# Fitting a minibinder to a cyanobacterial protein-tyrosine-phosphatase

How can a small protein cover greasy side chains while accommodating the amides and acids beside them? That is the problem at this largely helical site on a protein-tyrosine-phosphatase from Cyanobacteriota. Every structure and outcome here comes from calculation, not measurement.

Target sequence: MPYKLLFVCLGNICRSPSAENIMNHLIAQAGLSESILCDSAGTSSYHVGSPPDRRMSAAASTKLGIKLRGQARQFQKSDFQDFDLILAMDQENYENILSLDRSQQFNHKVRLMCDFCSQHTLKQVPDPYYGGSEGFNQVIDLLVDACEGLLEYVVSQKNC

Starting binder, 87 residues: GDEDDLDEEELEELEEELEEFFENLLDNFDEIIKKFIKSPKSAEKFNKVFAKVGQKAIKKSKKHIKLFAKNFRKLMRFRRENFKGQF

The two are predicted to dock like this:
Amino acid sequence: MPYKLLFVCLGNICRSPSAENIMNHLIAQAGLSESILCDSAGTSSYHVGSPPDRRMSAAASTKLGIKLRGQARQFQKSDFQDFDLILAMDQENYENILSLDRSQQFNHKVRLMCDFCSQHTLKQVPDPYYGGSEGFNQVIDLLVDACEGLLEYVVSQKNC
Amino acid sequence: GDEDDLDEEELEELEEELEEFFENLLDNFDEIIKKFIKSPKSAEKFNKVFAKVGQKAIKKSKKHIKLFAKNFRKLMRFRRENFKGQF
Repeated sequence: MPYKLLFVCLGNICRSPSAENIMNHLIAQAGLSESILCDSAGTSSYHVGSPPDRRMSAAASTKLGIKLRGQARQFQKSDFQDFDLILAMDQENYENILSLDRSQQFNHKVRLMCDFCSQHTLKQVPDPYYGGSEGFNQVIDLLVDACEGLLEYVVSQKNC
Repeated sequence: GDEDDLDEEELEELEEELEEFFENLLDNFDEIIKKFIKSPKSAEKFNKVFAKVGQKAIKKSKKHIKLFAKNFRKLMRFRRENFKGQF
């Protein structure tokens, strides 16, 4: 059975689709596409159905040469059962996810994305929506670092 | 250029060196990278052989998991740092 990762931010158009697509790229490069599966979601429904933010997609294309794919969806209670690890982009995302876990059974599944960084000291992935173009580039750099560490973690945890 | 790509003989040599790397838990991965990666094309082929050999090594023994994960991270960083726009 594959190890399943869910990336979660507010709107599911900037940070979490970037994390999902960056991680999918790393997984494919490692030859692990049948072993690790990724998805993303948002804590809000505001953008449901929308593709990744055009500005975020442009940054990913320019810096990494990758295309961001997906449609925004809202995080839902069934995701706790369906995924092995849930990565929150910031503290507010983290708290909103756990507010749906009324029995407090799934705390162990939810981590902050920046817990997996090794080259950055920021503890949260900032929301780039209202920043200038440098905000999108900063998010890309943070997410590459975090995804590299996350992949190492997941591979080290698996009994492949 | 195509002269910087890996031919069939070089790919076989690379595969053999990576098999020895995993089998013997060596620490010469940086040297293997420098020997075989000269271009984006050779880096892509290197990566495919590394992923193939590494997955076979992991299936044979759990001791290869950490070696694979650590050196995959080195390889991706090397490609990103040395070949503009490559991820």

The binder lays helix 4 across the site, with helix 3 alongside and its last residue, F87, against a mostly nonpolar patch. Mutations always belong to the binder, and target residues are marked as such. Each candidate is built from and compared with the current lead, initially the starting design.

## F to L at position 68, R to L at position 80

What do these leucines in helix 4 do? Predicted binding is much weaker. In the lead, F68 touches target A30, while R80 meets target V144 and forms a salt bridge with target E148. Leucine cannot supply that charge, but the candidate has no reliable placement, so neither mutation can be singled out.

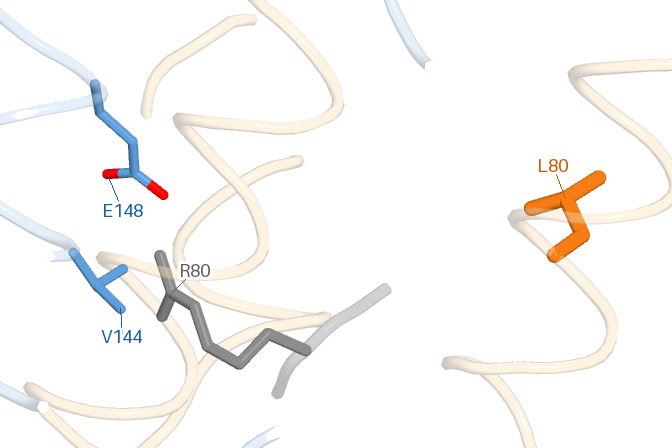
R to L at position 80 on the lead's pose, with the old side chain gray, the new orange, and target V144 and E148 blue. Each close-up shows one of several predicted models, with close polar atoms joined by dashes; a bond that most other predictions lack is treated as absent in the text.

## K to L at position 62, A to M at position 69

Does helix 4 suit more nonpolar surface here? The calculation strongly disfavors this pair. K62 originally touches target N159, and A69 lies against target E152 and V155. The new arrangement is too uncertain to reveal a cause.

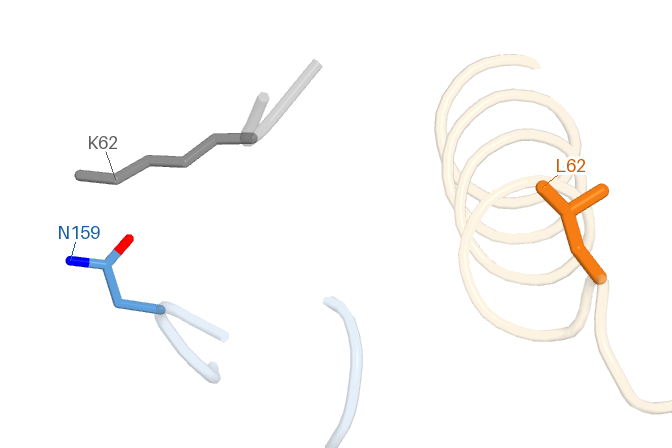
K to L at position 62, overlaid on the lead's pose near target N159.

## F to I at position 72, F to L at position 87

Can branched chains replace aromatic rings? Predicted affinity decreases sharply. Position 72 keeps target A30 but loses target Q29 and L151. Where F87 covers target I22, H25, L26, L64 and V144, leucine retains only the histidine. The smaller side chains probably cover too little surface.

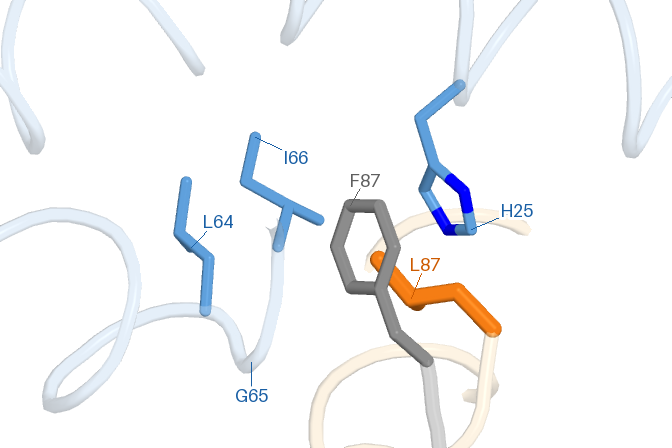
F to L at position 87 near target H25, L64, G65 and I66, with the old binder overlaid on the new pose.

## K to L at position 62, M to H at position 76

How does this leucine and histidine pairing fare? The predicted effect is strongly negative, leaving no dependable docking geometry. M76 normally rests against target L26 and Q29, where a rigid, polar histidine may fit poorly, although position 62 could also be responsible.

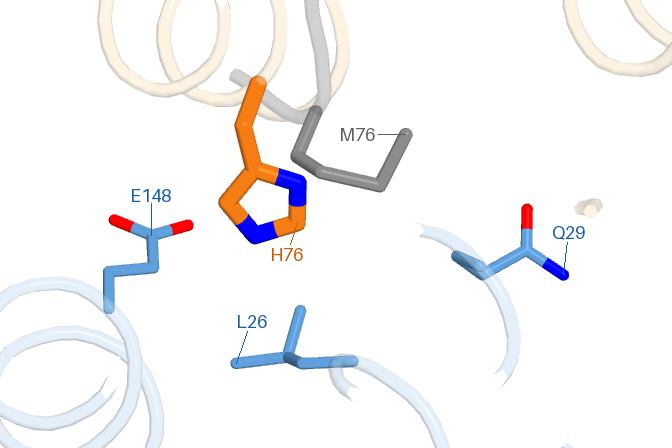
M to H at position 76 on the lead's pose, beside target L26, Q29 and E148.

## K to M at position 62, R to Q at position 73

What follows from removing these positive charges? Predicted binding is far weaker, and the binder's placement is unresolved. R73 in the lead hydrogen-bonds to target S118 and pairs with target D145 and E152. Neutral glutamine cannot form those salt bridges, a plausible part of the loss.

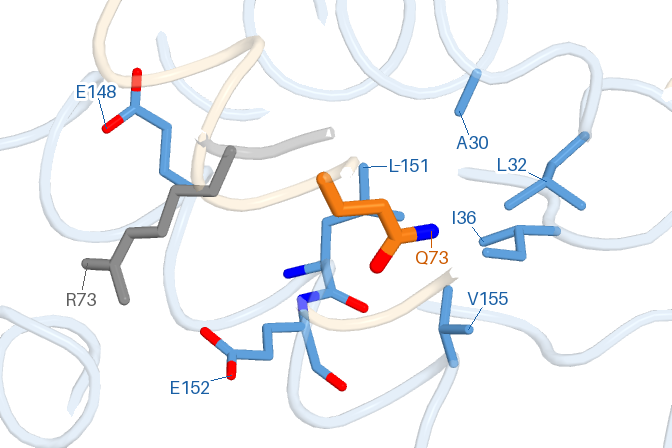
R to Q at position 73 on the lead's pose, with target residues including E148, L151 and E152.

## N to H at position 47, I to M at position 58

How does helix 3 respond? Predicted affinity decreases. H47 keeps the hydrogen bond to the backbone of target Q29 but loses the one to its side chain. Position 58, previously without steady contact, only grazes target L32 and V155. Polar links from binder R77 and R79 also disappear, which may contribute.

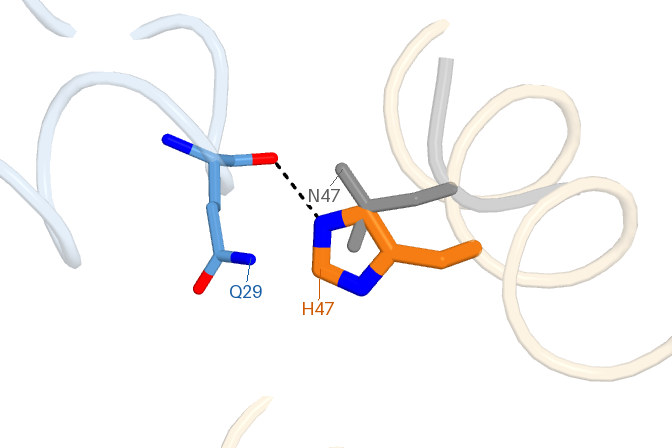
N to H at position 47 beside target Q29.

## K to E at position 59, R to I at position 79

What if one basic residue turns acidic and another nonpolar? The pair is heavily disfavored by the calculation, with no trustworthy complex. K59 has no steady target partner, whereas R79 gives target Q29 a hydrogen bond that isoleucine cannot. Greater negative charge may also suit this acidic site poorly.

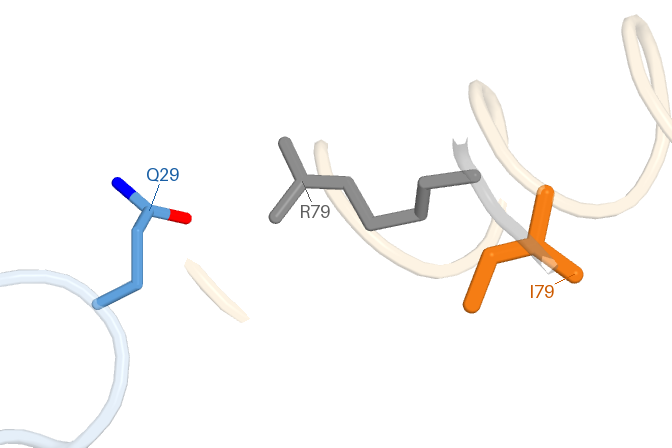
R to I at position 79, superimposed on the lead's pose near target Q29.

## I to Q at position 65, F to R at position 72

Do polar side chains suit this face of helix 4? Predicted affinity falls steeply. In the lead, I65 contacts target V155 and S156, and F72 contacts target Q29, A30 and L151. The new contacts are uncertain, but burying polar groups on this largely nonpolar surface is probably costly.

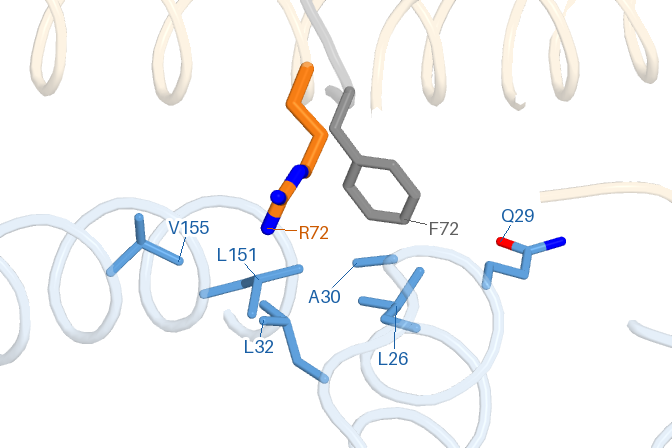
F to R at position 72, with target residues including L26, A30 and L151.

## K to W at position 59, F to Y at position 72

What do tryptophan and tyrosine bring? Predicted binding is weaker. W59 merely brushes target C160. Y72 keeps the ring's contacts and adds hydrogen bonds to the backbone of target L26 and A30, while binder R73 loses its salt bridge to target D145. The added bonds may not repay the cost of stripping water from the hydroxyl.

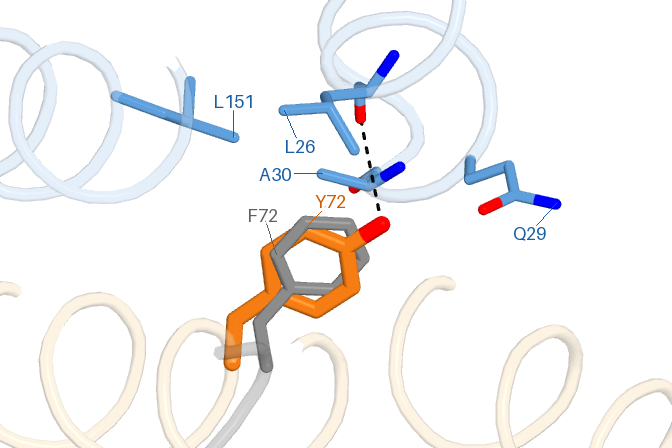
F to Y at position 72 among target L26, Q29, A30 and L151.

## L to E at position 26, K to P at position 84

Do these mutations in the binder's loops matter? The predicted effect is positive, and this candidate becomes the current lead. Neither position steadily touches the target before or after, so contacts do not explain the gain. Glutamate may suit solvent exposure, and proline may stiffen the loop leading to F87.

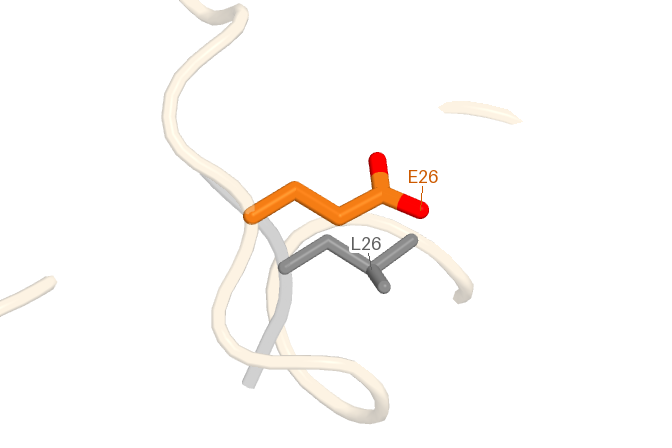
L to E at binder position 26, with no target residue near enough to draw.

## F to S at position 72, F to M at position 87

Can serine and methionine stand in for phenylalanine? Predicted binding is much weaker, with no reliable placement. In the new lead, F72 spans target L26, Q29, A30 and L151, and F87 reaches target I66 as well as its earlier patch. Losing both rings probably removes substantial packing.

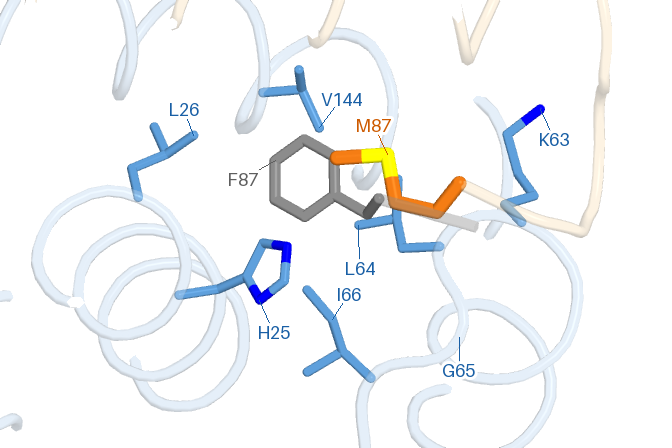
F to M at position 87, with target residues including H25, L26, L64 and V144.

## N to E at position 47, R to A at position 77

What comes of adding an acid and removing a base? Predicted affinity decreases greatly. E47 still hydrogen-bonds to target Q29, although binder R79 no longer does. A77 gives up arginine's hydrogen bond to target Q119 and salt bridge to target E148, so poorer charge matching is a possible cause.

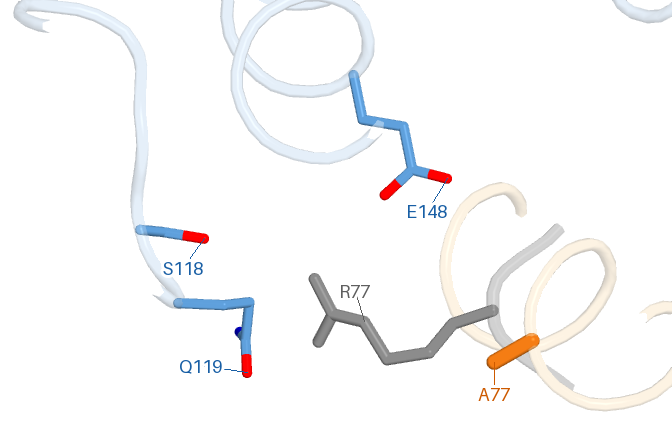
R to A at position 77 near target S118, Q119 and E148.

## R to H at position 80, F to L at position 87

How do smaller residues near the binder's end fare? They are disfavored by the calculation. H80 loses the salt bridge to target E148 and only skims target L64 and V144. L87 keeps the backbone hydrogen bonds but no longer reaches target I22 or I66. Either loss could matter.

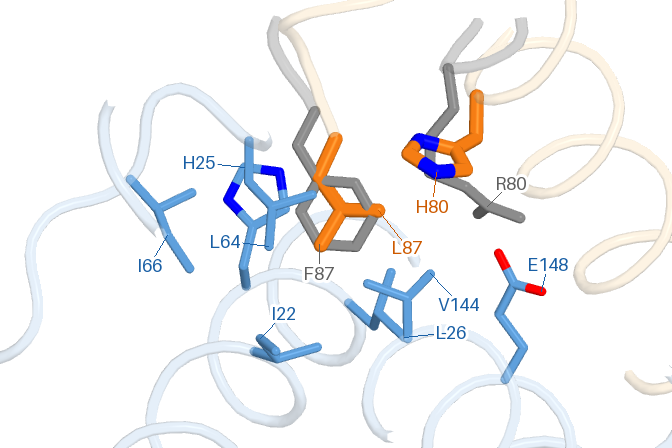
F to L at position 87 and R to H at position 80, with target residues including I22, L64, V144 and E148.

## N to T at position 47, F to R at position 87

What about threonine with a terminal arginine? The predicted effect is negative. T47 touches target Q29 without the former hydrogen bond. R87 leaves the patch that phenylalanine covers and just grazes target G65, probably because a charge suits that nonpolar surface poorly.

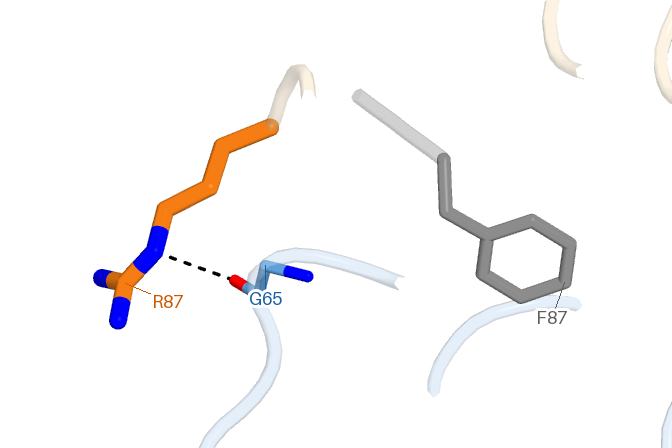
F to R at position 87 near target G65, with the old binder overlaid on the new pose.

## F to L at position 68, R to L at position 80, on the current lead

How does this pair behave alongside the loop mutations? Predicted binding is again far weaker, and the geometry remains uncertain. The loop changes apparently cannot offset replacing both the ring beside target A30 and the charge beside target E148.

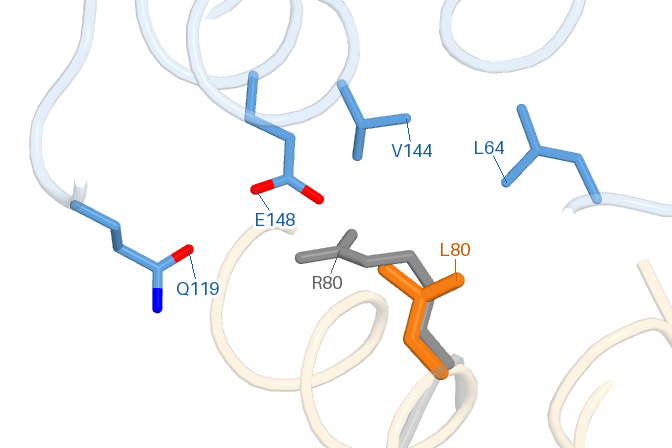
R to L at position 80 on the lead's pose, near target L64, Q119, V144 and E148.

## N to A at position 47, A to F at position 69

What happens when one side chain shrinks and another grows? Predicted affinity increases greatly, making this the current lead. A47 gives up the hydrogen bond to target Q29. Where A69 touches only target E152, F69 lies against target L151, E152 and V155. That broader packing is a plausible source of the gain, though neither mutation is tested alone.

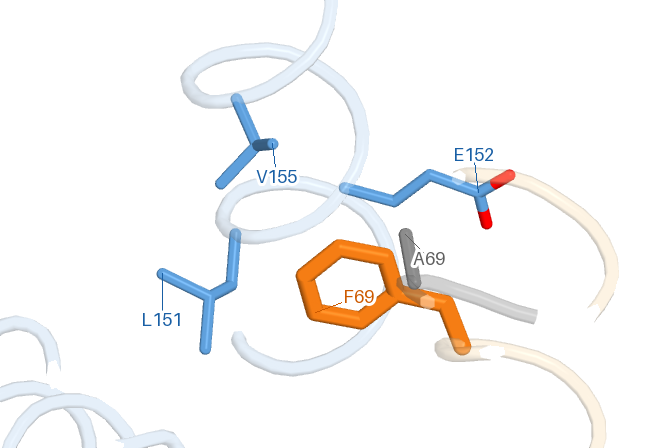
A to F at position 69 beside target L151, E152 and V155.

## A to L at position 51, F to Y at position 72

Is there room for more bulk here? The calculation strongly disfavors it. Position 51 shifts from target A30 to target Q29. Y72 hydrogen-bonds to that glutamine, but both Y72 and F68 lose contact with target A30, suggesting that crowding disturbs the fit.

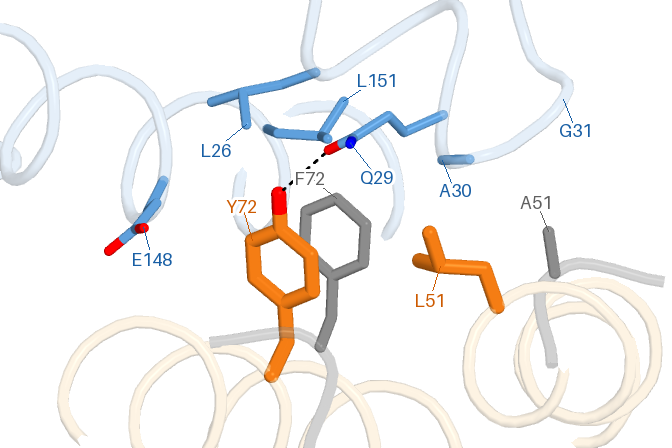
F to Y at position 72 and A to L at position 51, with target residues including L26, Q29, A30 and E148.

## F to V at position 69, F to V at position 87

Can compact valines serve at these positions? Predicted binding is much weaker. V69 keeps target E152 but loses target L151 and V155. V87 makes backbone hydrogen bonds, yet its packing shrinks to target L64. Valine seems to lack the necessary reach.

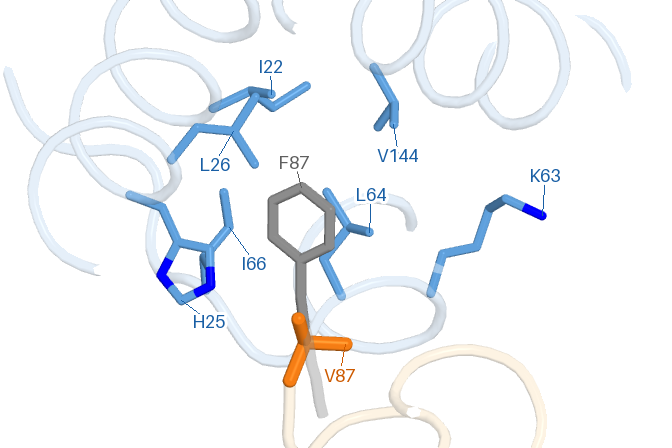
F to V at position 87, with target residues including I22, H25, L64 and V144.

## What this target wants from a binder

The best design combines L to E at position 26, K to P at position 84, N to A at position 47 and A to F at position 69. Its predicted binding is far stronger than the starting design's, and its interface is modelled with confidence.

Final sequence: GDEDDLDEEELEELEEELEEFFENLEDNFDEIIKKFIKSPKSAEKFAKVFAKVGQKAIKKSKKHIKLFFKNFRKLMRFRRENFPGQF

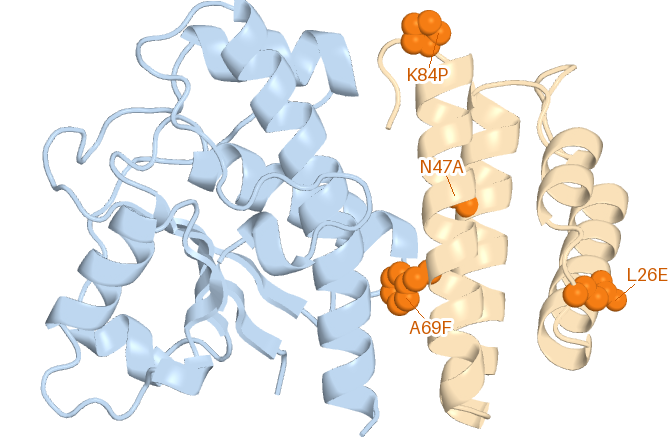
The final complex, with the target pale blue, the binder pale orange and side chains that differ from the start as orange spheres.

The predictions favor broad nonpolar rings at binder positions 69, 72 and 87. F69 covers target L151, E152 and V155, F72 meets target L26, Q29 and A30, and F87 occupies the patch formed by target I22, H25, L26, L64 and V144. Binder I65, F68 and M76 extend this surface, with small A51 beside target A30.

Around that core, the calculations favor keeping the binder's arginines: R73 pairs with target E152, R80 pairs with target E148, and R79 hydrogen-bonds to target Q29. A hydrogen bond from position 47 appears dispensable.

The predictions disfavor candidates that shrink the phenylalanines, put polar groups at position 72 or 87, enlarge position 51, or strip positive charge from helix 4. Because every candidate carries two mutations, these preferences are inferences, best supported at positions 72 and 87, where several different replacements point the same way.